# Editing an antibody Fv against a stress-response A/B barrel protein

This site asks a binder to cover small hydrophobic side chains while accommodating the charged and polar groups around them. It lies on a stress-response A/B barrel domain-containing protein from Tremellomycetes, where a helical surface mixing valines with glutamates runs through a loop into an acidic stretch of strand. All structures and binding outcomes here are computed, and none has been tested by experiment.

Target sequence: MGKIIHIVLWKLKGNHEVAKEAISALYKVPGAESMKLGPPLIDARAKGFNWGLYSVFSSSEALQKYAVSEEHVKVVENNVKPNIEDILAYDFELDA

Starting Fv: VH: EVQLVQSGAEVKKPGESLKISCKGSGYKFKYYEIHWVRQAPGQRLEWMGSIDAFNGYTAYNQKFKDRFVFSLDTSVSTAYLQISSLKAEDTAVYYCARAFAYLIEYWGQGTTVTVSS VL: DIQMTQSPSSVSASVGDRVTITCSASQGEGYTFNWYQQKPGKAPKLLIYHADSLQSGVPSRFSGSGSGTDFTLTISSLQPEDFATYYCQYNYYGIFTFGGGTKLEIK

The predicted pose of the binder on its target:
């Protein structure tokens, strides 16, 4: 099993700079080999999603552990979900 | 204390409909998923599908796509399972359960449904 | 569809015994294996998630292991309250499948 690319797209609500800062708490959650947040380069093609996450996990098991970890659940509940109106997650295996 | 409390037992005849409620408390209902699982007498647990309380998106086990409808009323922290055109083989205990990231963690007490003529 | 083969279907054991239950999935490379306990007349309870992680409040005599398609639940020293049916559960890309169950009877 190769590494997993974990992509998450959000539609932010409210003040977007406040939302982006709140969501940046994900950088403090352990488990990913790398993690980056950023905007779409072309808004018109992004279907209303306006903030995104790219992250890399060493395995499917590592991603699953991260996803249900206490640290992750708290950040999602306190920082992510209150600041978004929609979410799309898309995971795939690198070099499969 | 996370709790899911389901509506009471139902006795029905073939062809009737019913709606099971599942009220969540002790957590932020909108931020989690509700899964529905059924267990016919003496049989294994059978996953029926899920509804994401955040956005209303549903996923159904193919077996349950036709007569089974999941819905929500987030203003009262409640999920619903509606079953139409009941058949004798729908006799089972129906559970709701709370999940996060597709890990089913907390279960309701179950609702026993008996369908007989 | 994914088939889950759980064995044994039933087992009788004495207090203090070590009990091992196995579960095999018909296809690998799914998401997770989890283990649930169900006592008569009660809802299932999560015991082990992600193959080997113990759920909060579950006694340490329960443990899980395995990867790929083959997974094991072990009770190291059986207690009277462990009388129950045990189910494995596989998550294959958002599709959940439960094993057939293992009924554990205390002698």
């Amino acid at each position: 099993m190769g590494k997993i690319i974990h992509i998450v797209l959000w539609k932010l609500k409210g003040n977007h700079e406040v939302a982006k800062e709140a969501i940046s708490a994900l950088y403090k959650v352990p488990g990913a080999e790398s993690m980056k947040l950023g905007p779409p380069l072309i808004d018109a093609r992004a279907k209303g999603f306006n903030w995104g996450l790219y992250s890399v996990f060493s395995s499917s098991e590592a991603l699953q552990k991260y996803a249900v970890s206490e640290e992750h659940v708290k950040v999602v509940e306190n920082n992510v979900k209150p600041n978004i109106e929609d979410i799309l997650a898309y995971d795939f295996e690198l070099d499969a | 204390e996370v709790q899911l409390v389901q509506s009471g037992a139902e006795v029905k005849k073939p062809g009737e409909s019913l709606k099971i409620s599942c009220k969540g408390s002790g957590y932020k209902f909108k931020y989690y998923e509700i899964h529905w699982v059924r267990q016919a007498p003496g049989q294994r647990l059978e996953w029926m599908g899920s509804i994401d309380a955040f956005n209303g998106y549903t996923a159904y086990n193919q077996k349950f796509k036709d007569r089974f409808v999941f819905s929500l009323d987030t203003s009262v922290s409640t999920a619903y399972l509606q079953i139409s055109s009941l058949k004798a083989e729908d006799t089972a205990v129906y559970y709701c359960a709370r999940a996060f990231a597709y890990l089913i963690e907390y279960w309701g007490q179950g609702t026993t449904v008996t369908v007989s003529s | 569809d994914i088939q889950m083969t759980q064995s044994p279907s039933s087992v009788s054991a004495s207090v203090g015994d070590r009990v091992t239950i196995t579960c095999s999935a018909s296809q690998g490379e799914g998401y997770t294996f989890n283990w649930y306990q169900q006592k008569p007349g009660k809802a299932p309870k999560l015991l082990i998630y992600h193959a080997d992680s113990l759920q909060s409040g579950v006694p340490s005599r329960f443990s899980g292991s395995g990867s790929g398609t083959d997974f094991t639940l072990t009770i190291s020293s059986l207690q009277p309250e462990d009388f129950a049916t045990y189910y494995c559960q596989y998550n294959y890309y958002g599709i959940f499948t439960f094993g057939g169950g293992t009924k554990l009877e205390i002698k």

Numbering is sequential along each chain and follows no antibody scheme. Binder residues are marked VH or VL, and unmarked residues belong to the target. Each candidate is built from, and compared with, the baseline, meaning the best design so far.

## VH Y31Q + VL E29M

If VH Y31Q + VL E29M is tested, it is predicted to come out far behind the starting design, which remains the baseline. VH Y31 in CDR-H1 lies against E77, K81 and P82, while VL E29 in CDR-L1 touches M1 and sits near the like charge of E93. The candidate cannot be placed reliably on the target. Losing the ring may outweigh any relief of repulsion, but the two effects cannot be separated.

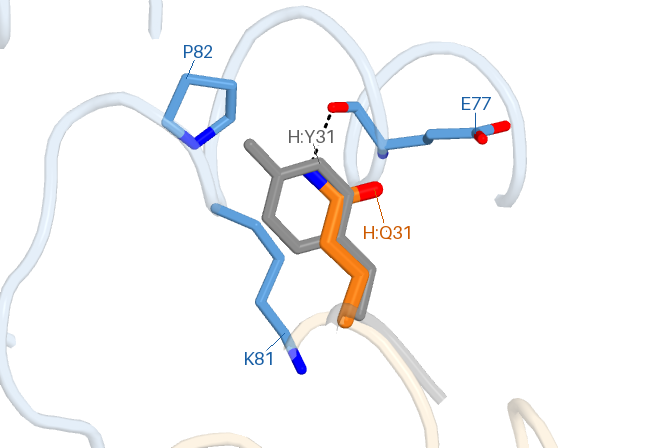
VH Y31Q, with the old side chain in gray, the new one in orange, and target E77, K81 and P82 in blue. Throughout, dashed lines are the polar contacts of just the one model drawn; the text counts only contacts that most of the models share.

## VH T58P + VL T32S

The VH T58P + VL T32S candidate shows better predicted binding and becomes the baseline. VH position 58 in CDR-H2 makes no lasting contact as either residue, and VL position 32 in CDR-L1 meets Q64 before and after. The gains appear elsewhere, as VH F54 reaches D86 and VL H50 reaches K65. A stiffer backbone at the proline, or the methyl group removed with threonine, may let nearby residues settle differently.

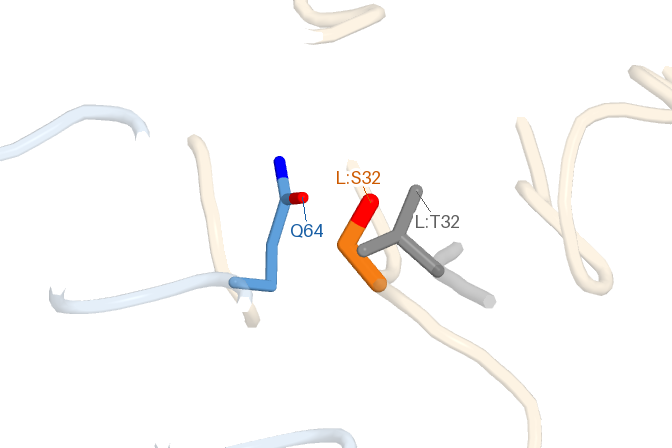
VL T32S beside target Q64.

## VH F100L + VL Y49F

With VH F100L + VL Y49F, predicted affinity falls sharply, and neither edit is kept. VH F100 in CDR-H3 spans V73 and V76, whereas leucine reaches only V73. VL position 49, in the framework, still covers V68 without its hydroxyl, and VL E29 loses M1. Reduced coverage of the valine pair is a plausible cause, though it is not isolated.

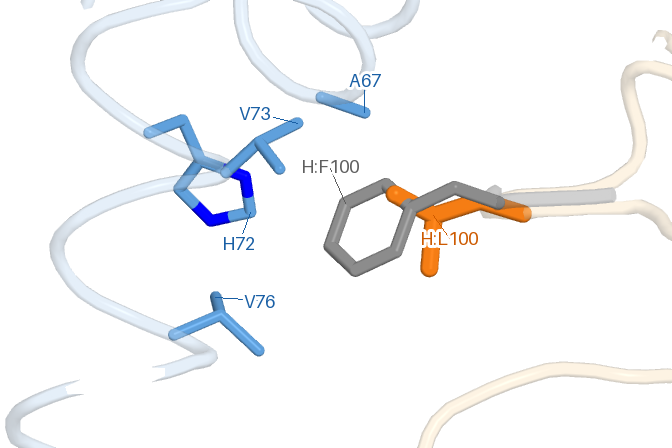
VH F100L with target A67, H72, V73 and V76.

## VH E105D

Once VH E105D is in the sequence, affinity is expected to be higher, and the edit joins the baseline. This CDR-H3 side chain keeps its charge and shortens by one methylene. Neither version engages the target consistently, so the contacts do not explain the gain.

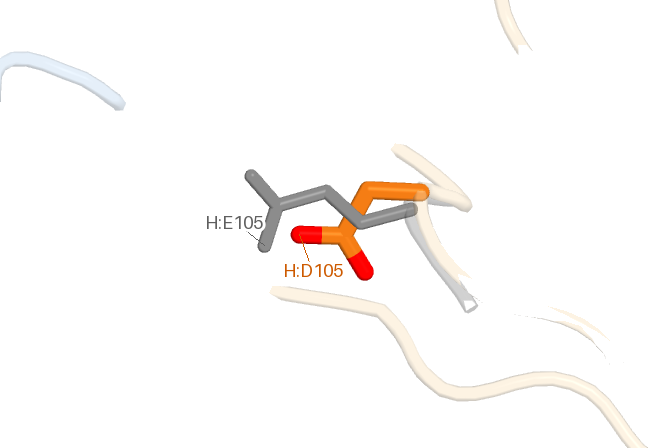
VH E105D, with no target residue near enough to draw.

## VH Y32L + VL H50R

Our computation predicts that VH Y32L + VL H50R greatly weakens binding, so the baseline stands. VH Y32 in CDR-H1 rests against E77 and hydrogen-bonds to it, while VL H50 in CDR-L2 contacts Q64. No dependable complex emerges for the candidate. Leucine cannot supply a side-chain hydrogen bond, and arginine may fit poorly near K65, so either could contribute.

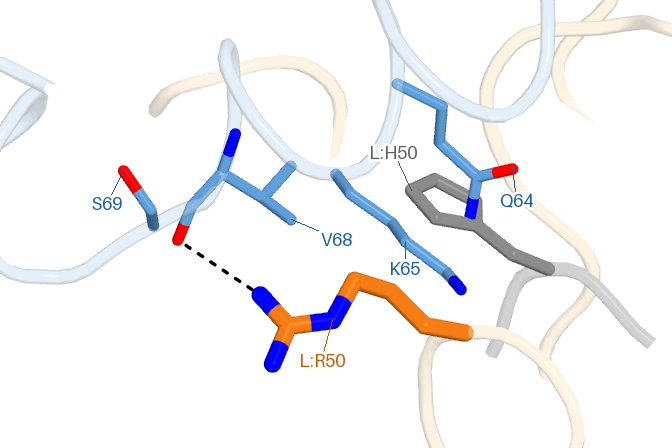
VL H50R with target Q64, K65, V68 and S69.

## VH Y32A + VH F54L

Set against the baseline, VH Y32A + VH F54L is judged far worse in predicted binding and is dropped. Alanine gives up the interaction with E77. VH F54 in CDR-H2 covers K81 and the run from I84 to I87, while leucine retains only I84, E85 and D86. A new hydrogen bond from VH N55 to D86 apparently cannot make up for removing both rings.

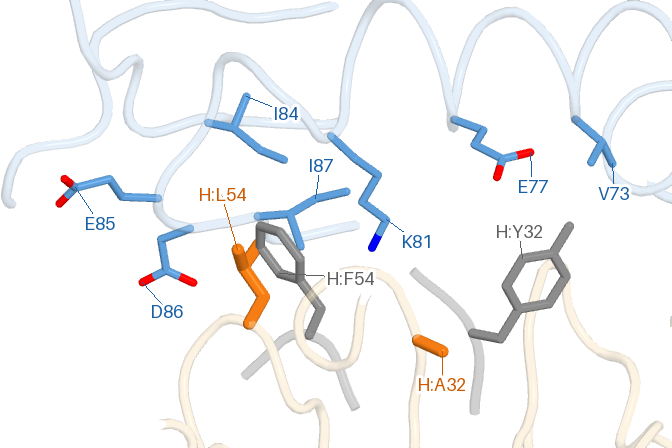
VH F54L and VH Y32A with target V73, E77, K81 and I84 through I87.

## VL E29G + VL F96L

If VL E29G + VL F96L is tested, it is expected to finish ahead of the baseline, and both edits carry forward. VL E29 has no persistent contact by this stage, whereas glycine makes a backbone hydrogen bond to S60. VL position 96 in CDR-L3 has no stable partner on the target either way. The new bond is an attractive explanation, but an indirect contribution from the leucine remains possible.

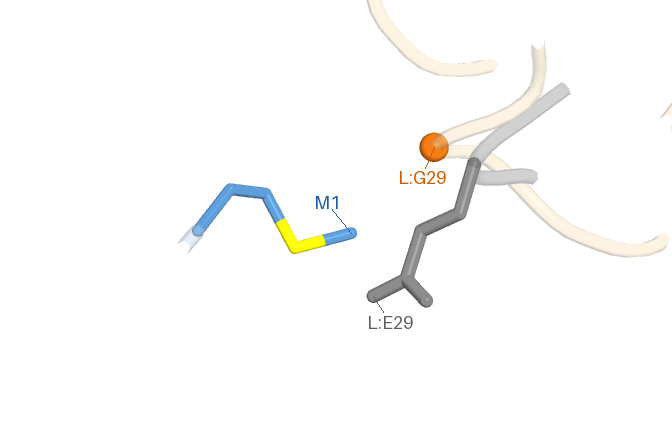
VL E29G near target M1, with the old binder laid onto the new pose.

## VH F54Q + VL Y31K

The VH F54Q + VL Y31K candidate shows much poorer modelled binding and is set aside. In the baseline, VH F54 covers the loop and strand, and VL Y31 in CDR-L1 lies against S60 and Q64. The candidate's placement is too uncertain to read contacts from. Exchanging both rings for flexible polar chains probably costs packing at both ends of the site.

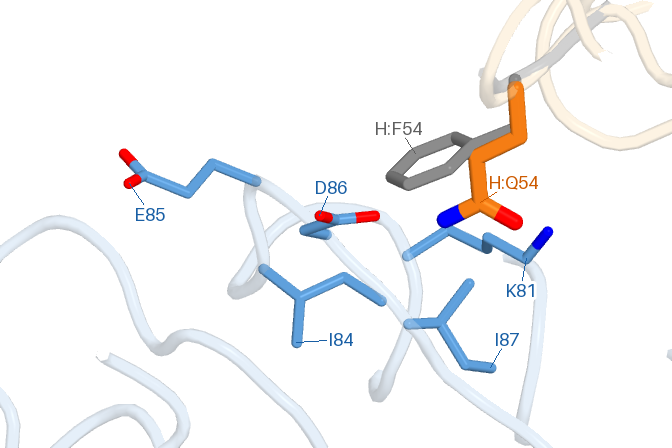
VH F54Q laid onto the baseline pose, with target K81 and I84 through I87.

## VH Y32N + VH A101V

With VH Y32N + VH A101V, computed affinity falls, leaving the baseline unchanged. In CDR-H3, valine keeps the alanine's backbone hydrogen bond to Q64 and adds contact with A67. VL Y31 also gains L63, although VL Y49 loses V68. Asparagine does not hold E77 as the tyrosine does, which suggests that polarity without reach is insufficient there.

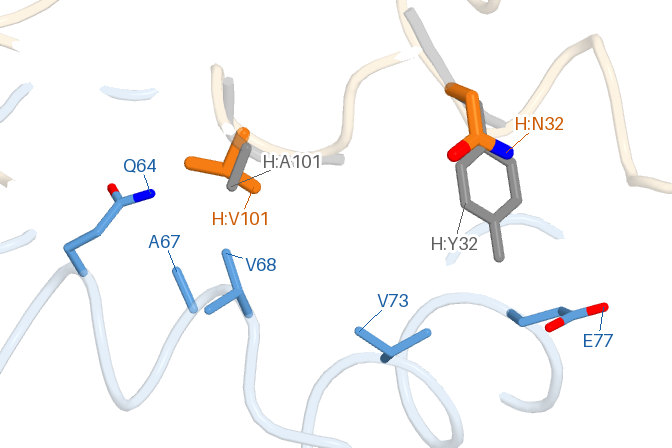
VH A101V and VH Y32N with target Q64, A67, V68, V73 and E77.

## VH F54N + VL Y49V

Once VH F54N + VL Y49V is introduced, predicted affinity is far lower, and the pair is discarded. Asparagine only grazes K81, abandoning the phenylalanine's contacts from I84 to I87. Valine loses the tyrosine's contact with V68, and VH Y31 slips off P82. Both replacements seem too short for the surfaces that the rings cover.

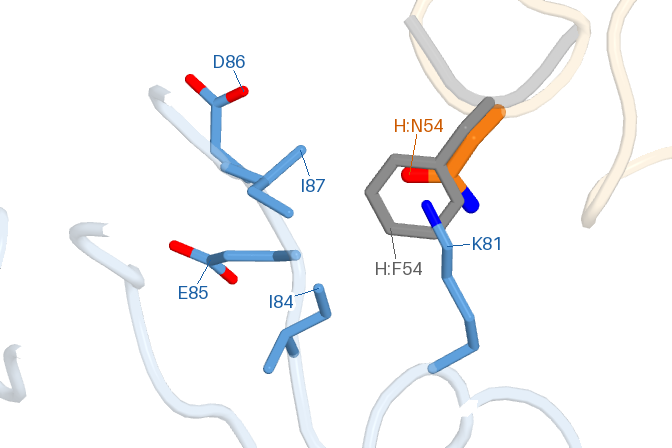
VH F54N with target K81 and I84 through I87.

## VH F54D + VL Y93H

The calculation predicts that VH F54D + VL Y93H weakens binding severely, so neither edit stays. Aspartate forms a salt bridge with K81 but surrenders the ring's broad packing, and nearby E85 and D86 may repel it. In CDR-L3, VL Y93 contacts and hydrogen-bonds to S60, which histidine merely brushes. The backbone bond from VL G30 to S60 also disappears, as does the contact of VL Y49 with V68.

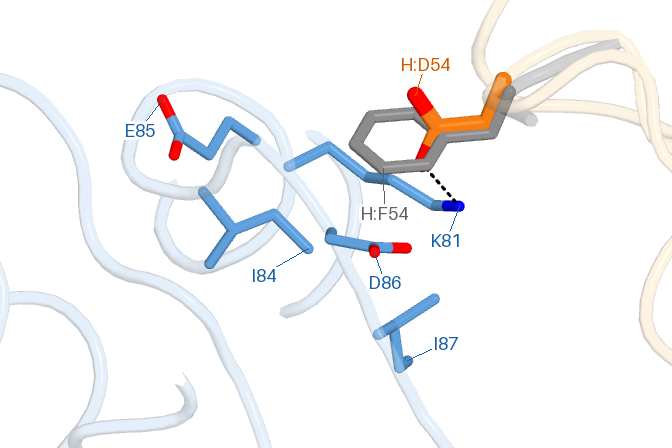
VH F54D with target K81 and I84 through I87.

## VL G29R

Compared with the baseline, VL G29R is judged about equivalent in predicted binding, and glycine stays. Arginine preserves the backbone hydrogen bond to S60 and adds contact with M1, to no clear benefit. The bond therefore does not require glycine, and the main chain may matter more here than added side-chain contact.

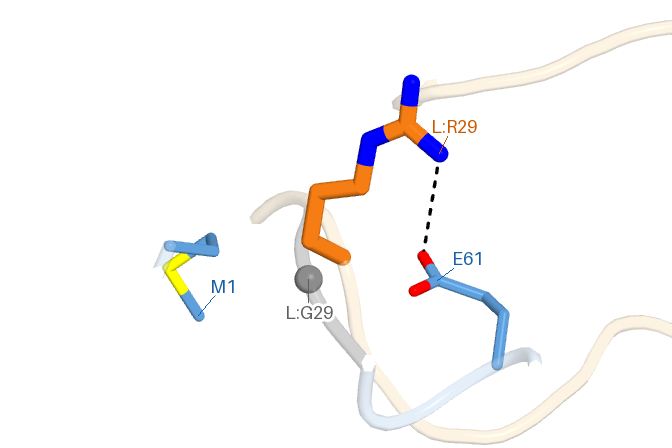
VL G29R with target M1 and E61.

## VH F100I + VL Y93G

If VH F100I + VL Y93G is tested, it is predicted to trail far behind the baseline, and it is not retained. Isoleucine touches V68 and V73 but, like leucine, misses the V76 that phenylalanine reaches. Glycine removes the tyrosine's hold on S60, while VH Y31 loses P82 and VL Y49 loses V68. Either edit could be loosening the wider interface.

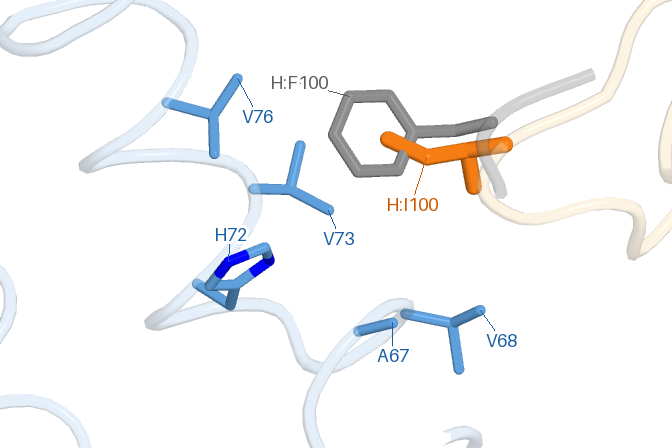
VH F100I with target A67, V68, H72, V73 and V76.

## VL S32Y + VL Y49T

The VL S32Y + VL Y49T candidate shows poorer predicted binding and is left behind. The new tyrosine settles against Q64, which serine only skims, but VL H50 loses that same residue. Threonine leaves V68 without its framework contact. One Q64 contact may simply replace another, leaving nothing to offset the loss at V68.

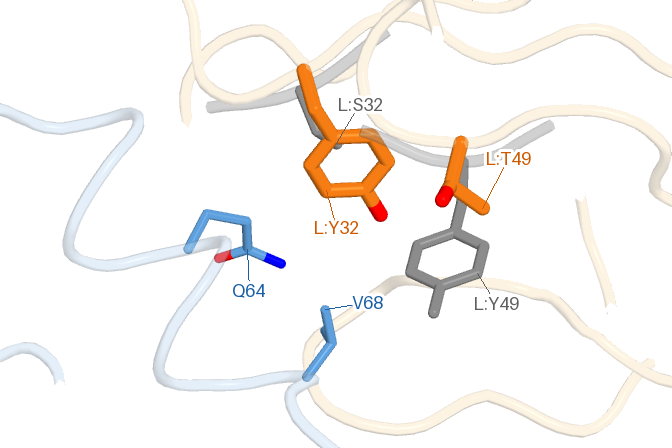
VL S32Y and VL Y49T with target Q64 and V68.

## VH F54R

With VH F54R, modelled affinity drops steeply, and phenylalanine stays. The ring's contacts with K81 and I84 through I87 give way to a complex too uncertain to interpret. Because this edit comes alone, it directly shows the position's sensitivity. Arginine might seem suited to E85 and D86, but the patch appears to prefer a flat hydrophobic face.

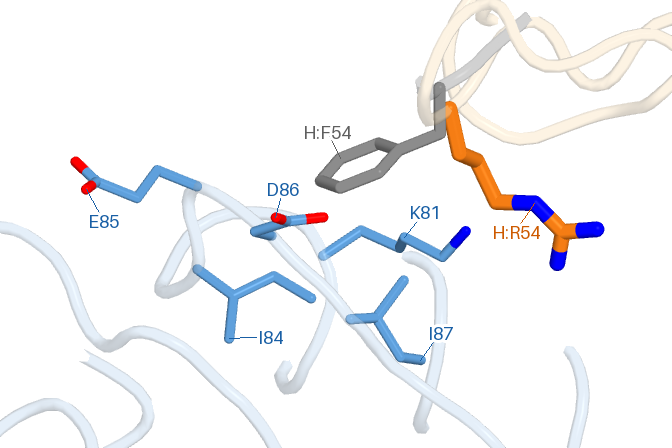
VH F54R laid onto the baseline pose, with target K81 and I84 through I87.

## The final design and what the target favors

The best design carries VH T58P + VH E105D + VL E29G + VL T32S + VL F96L. Its predicted binding is far better than that of the starting Fv, and its interface is modelled with confidence.

Final Fv: VH: EVQLVQSGAEVKKPGESLKISCKGSGYKFKYYEIHWVRQAPGQRLEWMGSIDAFNGYPAYNQKFKDRFVFSLDTSVSTAYLQISSLKAEDTAVYYCARAFAYLIDYWGQGTTVTVSS VL: DIQMTQSPSSVSASVGDRVTITCSASQGGGYSFNWYQQKPGKAPKLLIYHADSLQSGVPSRFSGSGSGTDFTLTISSLQPEDFATYYCQYNYYGILTFGGGTKLEIK

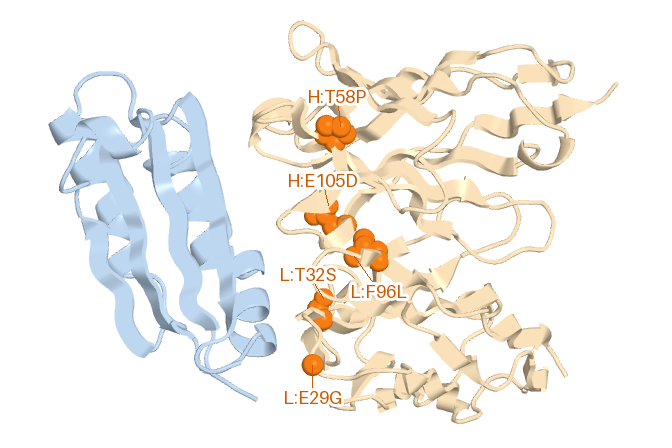
The final complex, with the target in pale blue, the binder in pale orange, and side chains that differ from the start as orange spheres.

The predictions favor aromatic coverage across this site. The clearest case is VH F54, over K81 and I84 through I87. Paired edits give less direct support for VH F100 across V73 and V76, VH Y31 against E77, K81 and P82, and VL Y49 on V68, which VH L103 also contacts.

The polar parts of the site are served in the model by hydrogen bonds from VH Y32 to E77, from VL Y93 and the backbones of VL G29 and VL G30 to S60, and from the VH A101 backbone to Q64. VL Y31 and VL H50 both lie against Q64, and the histidine also bonds to the backbone of E61.

The predictions argue against trading these rings for smaller or charged side chains, even when a salt bridge forms. They favor keeping the rings and making modest edits around them, at positions with little or no direct contact.